Interviewer: The target is the ribonuclease VapC: MSGRDVLLDTNAVLYLLGGRIQFETLPAGVFHISCITEMELLSYPKLKKTEEQAILRFLKEVDIIDLNSEVRSLAVTLRRRYSLRLPDAIIAATSIVRTAPLVTFDKRLMKIEGLQVVRLPLSTRRLI

The starting nanobody, numbered sequentially along its chain, is: QVQLQESGGGSVQPGGSLTLSCAASGYTQVPLTMGWFRQAPGKENEGVAAIVAYDLSTTYADSVKGRFTISRDNAKDTVYLRMNSLKPEDTAIYYCASKSVNLRRGESYYYWGQGTQVTVSS

Computed backbone of the complex, before any changes:
């Protein structure tokens, strides 16, 4: 394996599973998600069985990063400074603390000082 | 490792209907998309319809929109192509296809079935 650690935010995961991100455009490396992303994916209201099965298969193939005190402290700061929702603040803080560039499409996160963002094109769904 | 098995092909008169099935087995990766391609004699492969494994959203070639419907059995790894208002130009070998990925290895996998013949003629 070569490349670097990257963190996917919740929407990036959904875009990958939904065919809006082409897998081949992702950087090579180890894929991570915050435990907040795991919770958001599995707690979606009216989650269908097919969606849950796809999420569970995906979760087996990524590393999940838990909260610690450093992430919590930074998330509080980021939320106040950038007016973020708490999940977004935690995900951004996790990216910074772990030095894992964040795959995101949220323009608010892109403005955070110290956050390295991986920018990818969104595509229309394809026939394969 | 993954096997795709098509069924449901056959001969029909113009205006008729057929339903193709594709049973999938053996997945060890994250499935992304399943769908159908077709190849008529002397022509290139043409994408016909696709369904996203995660949310079941669908995409169709313009030539079949409104006539063909792709669907997936929620309880099975089986994809269907319901073909209505068939025309002679729909005559082709129809192939089930699938894309999956392994994120830890960074690999994409493409699978194809053996094909099933659909013939539309008077």

Designer: All structures and binding effects here are computed predictions, so experiments might disagree.

Interviewer: Binder Val30 rests against target Arg57 and Glu61, and binder Val101 against target Phe23. Would you expect Val30 to Lys and Val101 to Glu to help engagement?

Designer: No, they should greatly hinder it. No reliable binding arrangement is predicted, so the template stays. Both changes put charge where a small hydrophobic side chain sits, which may spoil the packing.

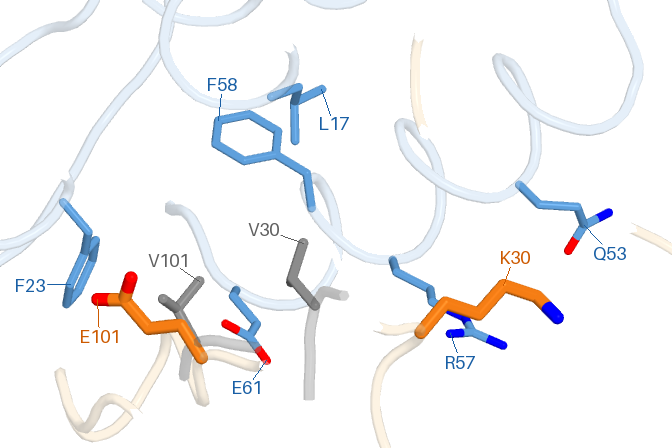
Val30 to Lys and Val101 to Glu, with old side chains gray, new ones orange, and target residues including Phe23, Arg57 and Glu61 blue. Here and below, any dashes link polar atoms that lie close in one sampled model; some don't hold up in repeat predictions, and the text doesn't count them.

Interviewer: Take Val30 to Thr, Ala50 to Met, Leu103 to His and Gly106 to Tyr. On the target, Val30 meets Arg57 and Glu61, Ala50 meets Leu127, Leu103 meets Phe23, Phe31, Phe58 and Glu61, and Gly106 grazes Phe23. Is this variant better, worse or the same?

Designer: Far worse, as predicted. The binder docks differently: Thr30 meets target Leu14 and Gly18, His103 and Tyr106 hydrogen-bond to target Tyr44 and Glu40 respectively, and Met50 has no stable partner. Removing leucine from the aromatic cluster may contribute.

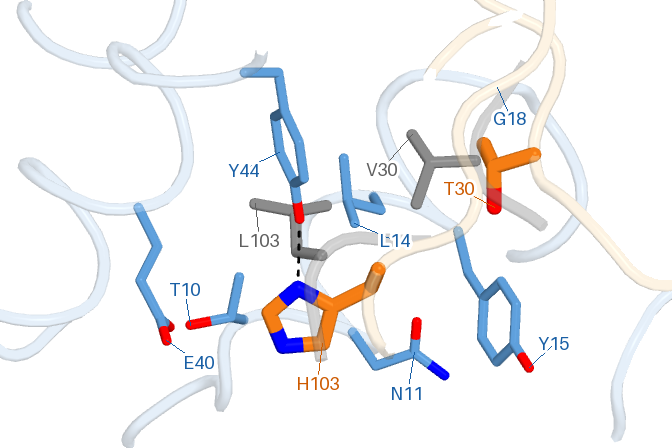
Leu103 to His and Val30 to Thr, with target Leu14, Gly18, Glu40 and Tyr44.

Interviewer: Would ordering Ser57 to Tyr, Ser98 to Val, Leu103 to Asn and Glu107 to Ile give me a better binder? Ser57 hydrogen-bonds to target Arg125, Leu103 occupies that cluster, and Ser98 and Glu107 brush target Ile128 and Phe23 respectively.

Designer: No, a much worse one is predicted, with no convincing placement. Another polar replacement for Leu103 suggests the phenylalanines prefer a hydrophobic partner, though neither variant isolates it.

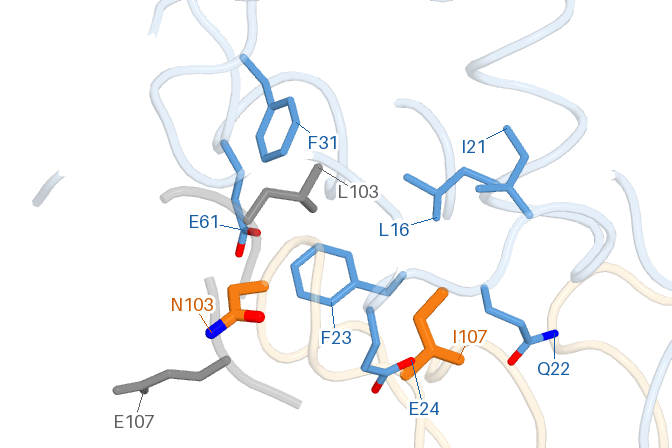
Leu103 to Asn and Glu107 to Ile, with target Phe23, Phe31 and Glu61.

Interviewer: In CDR2, Val52 lies against target Gly18, Leu56 skims target Thr50, and Ser57 bonds to target Arg125. Should Val52 to Ile, Leu56 to Gly and Ser57 to His help?

Designer: No, predicted engagement falls sharply, and no dependable complex emerges. Glycine might loosen the loop, but there are no contacts to confirm a cause.

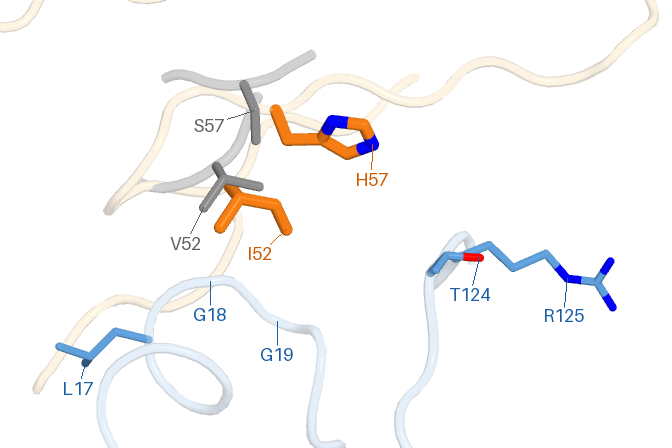
Val52 to Ile and Ser57 to His, with target Gly18 and Arg125.

Interviewer: Binder Tyr54 nestles among target Leu14, Leu17, Glu51, Ala54 and Ile55, while Tyr110 touches target Ile128. How do Tyr54 to Gln and Tyr110 to Phe compare with the template?

Designer: Far worse in the prediction, which leaves the binder's position unresolved. Glutamine probably fills that largely hydrophobic pocket poorly, although the lost hydroxyl at binder position 110 could also matter.

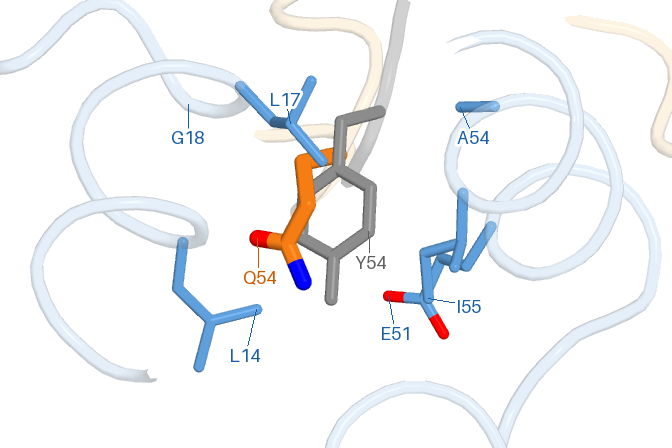
Tyr54 to Gln, with target Leu14, Leu17, Ala54 and Ile55.

Interviewer: Binder Tyr27 hardly reaches target Arg57, and Asp55 forms a salt bridge with target Arg125. Would Tyr27 to Arg with Asp55 to Glu make a better binder?

Designer: No, I expect a far worse one, lacking a credible docking position. Glutamate keeps the charge but may be too long, and the new arginine may repel target Arg57.

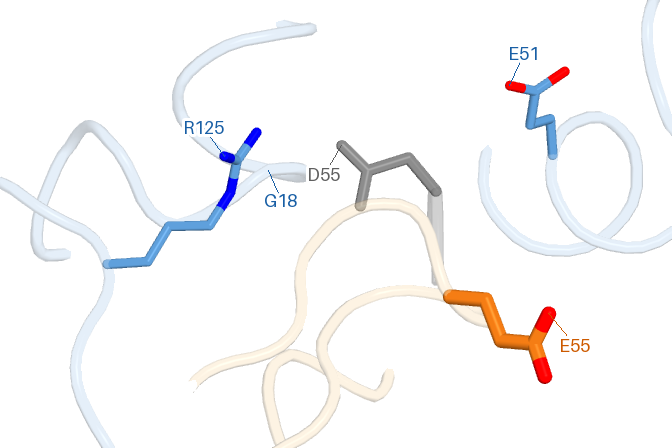
Asp55 to Glu, with target Gly18, Glu51 and Arg125.

Interviewer: Would you expect Thr28 to Gly, Val52 to Ile, Arg104 to Lys and Ser108 to Met to help? On the target, Thr28 grazes Glu61, Val52 touches Gly18, and Ser108 hydrogen-bonds to Glu24. Arg104 bonds to the backbone of target Lys60 and Val62 and pairs with Asp63.

Designer: Yes, they are predicted to help, and all four enter the template. Ile52 adds contact with target Arg125, and Met108 lies against target Phe23 and Glu24. Lys104 rests along target Glu61 to Asp63 without arginine's bonds, while Gly28 remains peripheral. Binder Asp77 also gains a salt bridge to target Arg57. Added packing may outweigh the lost bonds, and Ile52 is evidently tolerated in this company.

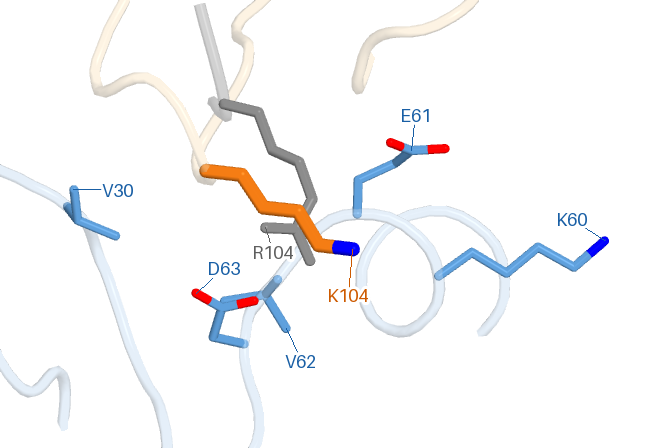
Arg104 to Lys, with target Lys60, Glu61, Val62 and Asp63.

Interviewer: Binder Val30 now touches target Phe58 and Glu61, Ala50 target Leu127, and Ile52 target Gly18 and Arg125. Is Val30 to Asp, Ala50 to Phe and Ile52 to Leu a better, worse or equal combination?

Designer: Far worse, with no trustworthy complex predicted. Aspartate could repel target Glu61, and phenylalanine could crowd target Leu127.

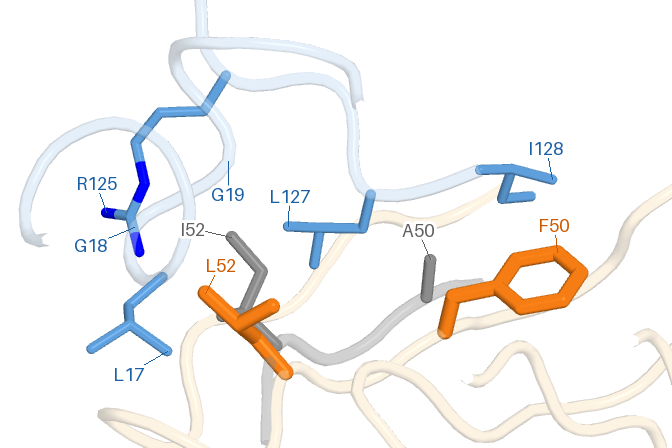
Ile52 to Leu and Ala50 to Phe, with target Gly18, Arg125 and Leu127.

Interviewer: Would ordering Gln29 to Tyr, Pro31 to Trp, Ile51 to Trp and Lys104 to Ile improve my binder? Gln29 brushes target Arg57, Pro31 leans on it, Ile51 has no lasting contact, and Lys104 lines target Glu61 to Asp63.

Designer: No, modelled binding is much worse, and placement is uncertain. The tryptophans may distort their loops, and isoleucine removes a positive charge beside an acidic patch.

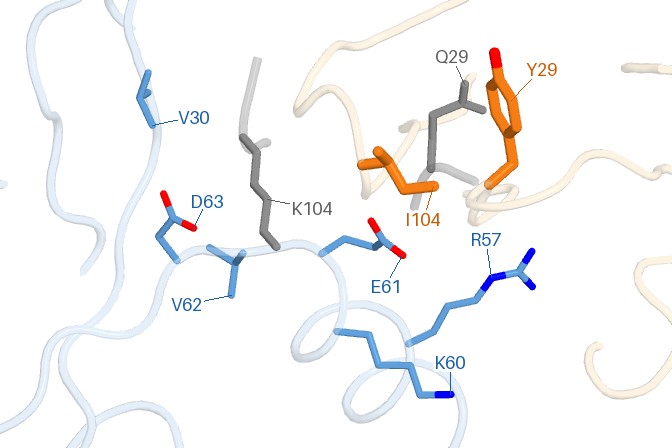
Lys104 to Ile and Gln29 to Tyr, with target Arg57, Glu61 and Asp63.

Interviewer: Binder Ala53 just reaches target Ala54, and Asp55 pairs with target Arg125. Should Ala53 to Phe and Asp55 to Arg aid engagement?

Designer: No, they are expected to hinder it. Phe53 only skims target Arg57, while Arg55 forms a salt bridge with target Glu51 instead. That pairing may not repay the loss of the original one.

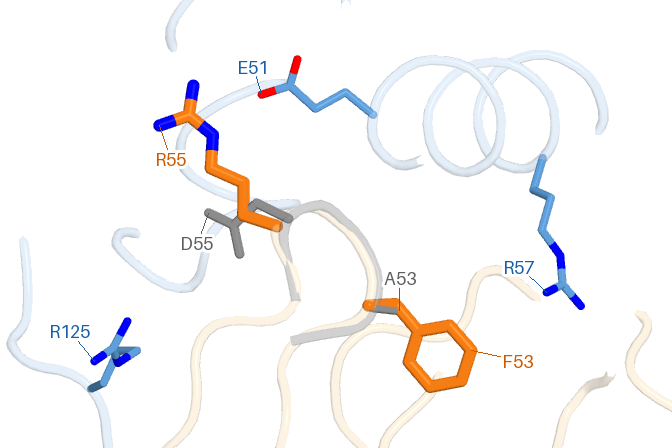
Asp55 to Arg and Ala53 to Phe, with target Glu51, Arg57 and Arg125.

Interviewer: How does the variant with Gln29 to Tyr, Tyr54 to Phe and Ser57 to His compare? Gln29 grazes target Arg57, Tyr54 fills the pocket around target Leu14, and Ser57 bonds to target Arg125.

Designer: It is predicted to bind better, and becomes the template. Tyr29 makes a backbone hydrogen bond with target Arg57, Phe54 keeps the same pocket neighbours, and His57 lies against target Arg125. The pocket seems to want the ring without needing the hydroxyl. Tyr29 and His57 both appear in earlier losing variants, so the accompanying changes matter.

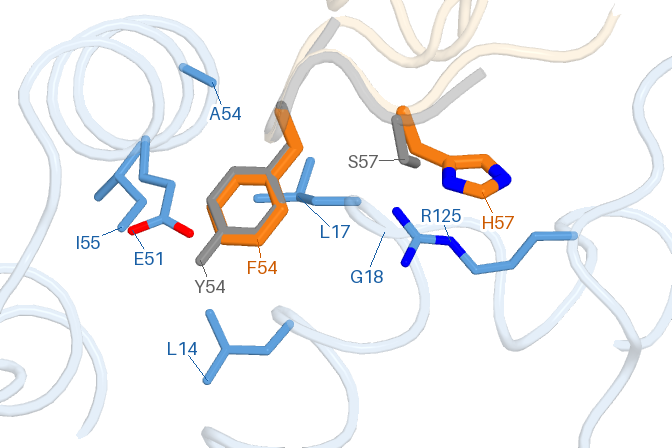
Tyr54 to Phe and Ser57 to His, with target Leu14, Leu17, Ile55 and Arg125.

Interviewer: Would Phe54 to Met, Leu56 to Met, Lys99 to Gly and Glu107 to Trp give me a better binder? Phe54 holds the pocket, Leu56 touches target Thr50, Lys99 bonds to target Gln22 and Glu24, and Glu107 skims target Phe23.

Designer: No, a far worse one is predicted, with no settled fit. Losing both the pocket's ring and lysine's salt bridge is a plausible cause.

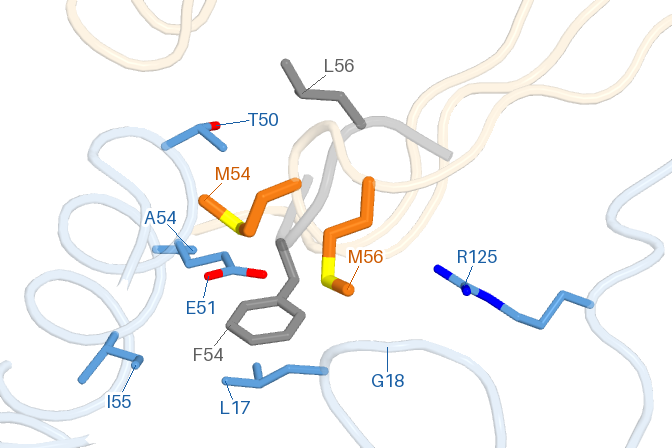
Phe54 to Met and Leu56 to Met, with target Leu17, Thr50 and Ile55.

Interviewer: Binder Tyr29 has its backbone bond to target Arg57, Leu32 touches target Leu17, and Ile52 meets target Gly18 and Leu127. Would you expect Tyr29 to Phe, Leu32 to Ile and Ile52 to Tyr to help?

Designer: No, they should weaken modelled engagement. Phe29 and Ile32 keep those contacts, while Tyr52 reaches target Gly19, Arg125 and the Arg126 backbone. Binder Lys99 loses its bonds to target Gln22 and Glu24, and Val101 leaves target Phe23. The bulky tyrosine may shift the binder at CDR3's expense.

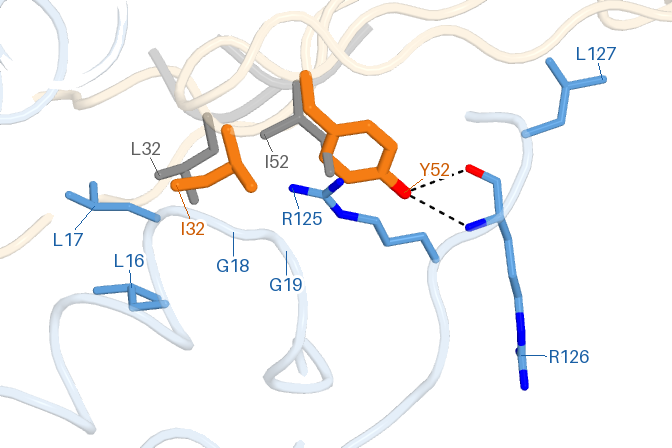
Ile52 to Tyr and Leu32 to Ile, with target Leu17, Gly19, Arg125 and Arg126.

Interviewer: Binder Thr33 touches target Leu127, and Ala53 brushes target Thr50 and Ala54. Is Thr33 to Leu with Ala53 to Leu better, worse or the same?

Designer: Better, by prediction, so both are kept. Leu33 still meets target Leu127, perhaps as a better hydrophobic match, while Leu53 only grazes target Thr50. Elsewhere, binder Tyr27 gains a hydrogen bond to target Glu61, and Phe54 a backbone bond to target Thr50, so the benefit may be partly indirect.

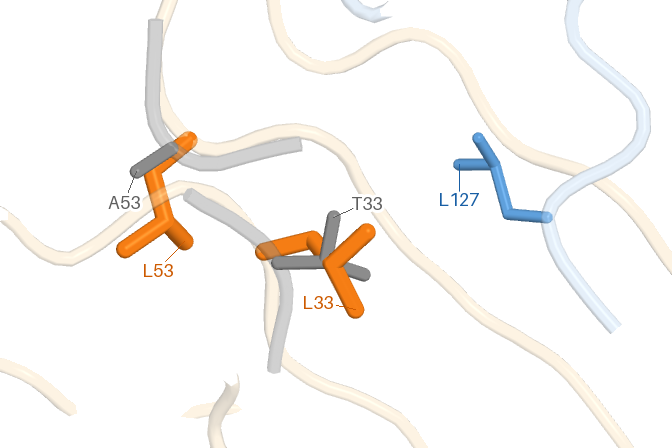
Thr33 to Leu and Ala53 to Leu, with target Leu127.

Interviewer: Would ordering Pro31 to Asn, Ile52 to Val and His57 to Ser improve on this? Pro31 leans on target Arg57, Ile52 on target Gly18 and Leu127, and His57 on target Arg125.

Designer: No, expect a worse binder. Asn31 and Ser57 have no consistent partners, Val52 keeps only target Gly18, and binder Tyr27 and Tyr29 lose their hydrogen bonds. Smaller CDR2 side chains probably leave gaps, and losing proline may loosen CDR1.

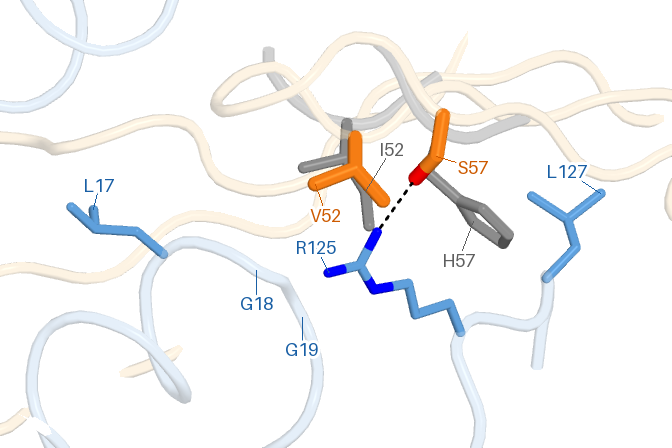
Ile52 to Val and His57 to Ser, with target Gly18, Arg125 and Leu127.

Interviewer: Which design comes out best?

Designer: The template that gains Leu33 and Leu53, carrying Gly28, Tyr29, Ile52, Phe54, His57, Lys104 and Met108 from earlier. It is predicted to bind far better than the start, with a confidently modelled interface: QVQLQESGGGSVQPGGSLTLSCAASGYGYVPLLMGWFRQAPGKENEGVAAIILFDLHTTYADSVKGRFTISRDNAKDTVYLRMNSLKPEDTAIYYCASKSVNLKRGEMYYYWGQGTQVTVSS

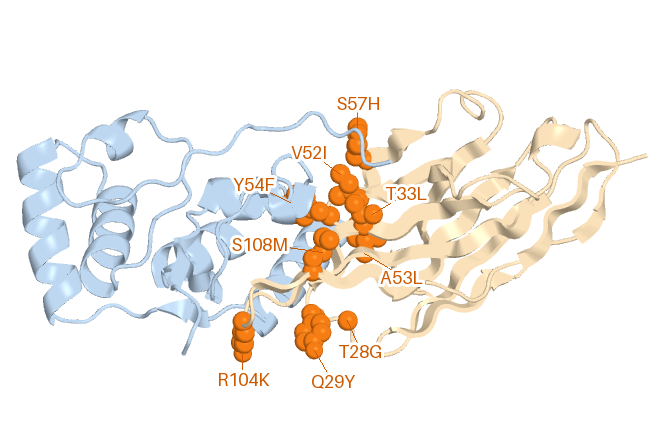
The final complex, with the target pale blue, the binder pale orange and side chains differing from the start as orange spheres.

Interviewer: What does this target want from a binder?

Designer: Every variant combines changes, so individual preferences are inferences. The predictions favor an aromatic ring at binder position 54, against target Leu14, Leu17 and Ile55, and leucine at 103, against target Phe31 and Phe58. Hydrophobic binder residues support these anchors: Val30 by target Phe58, Val101 and Met108 by target Phe23, and Leu33, Ala50 and Ile52 around target Leu127.

They also favor salt bridges from binder Asp55, Lys99 and Lys104 to target Arg125, Glu24 and Asp63 respectively, with Pro31 against target Arg57 and His57 against target Arg125. On the binder, they argue against charge at 30 or 101, polar residues at 103, bulk at 50, tyrosine at 52, replacing Asp55, and giving up the ring at 54.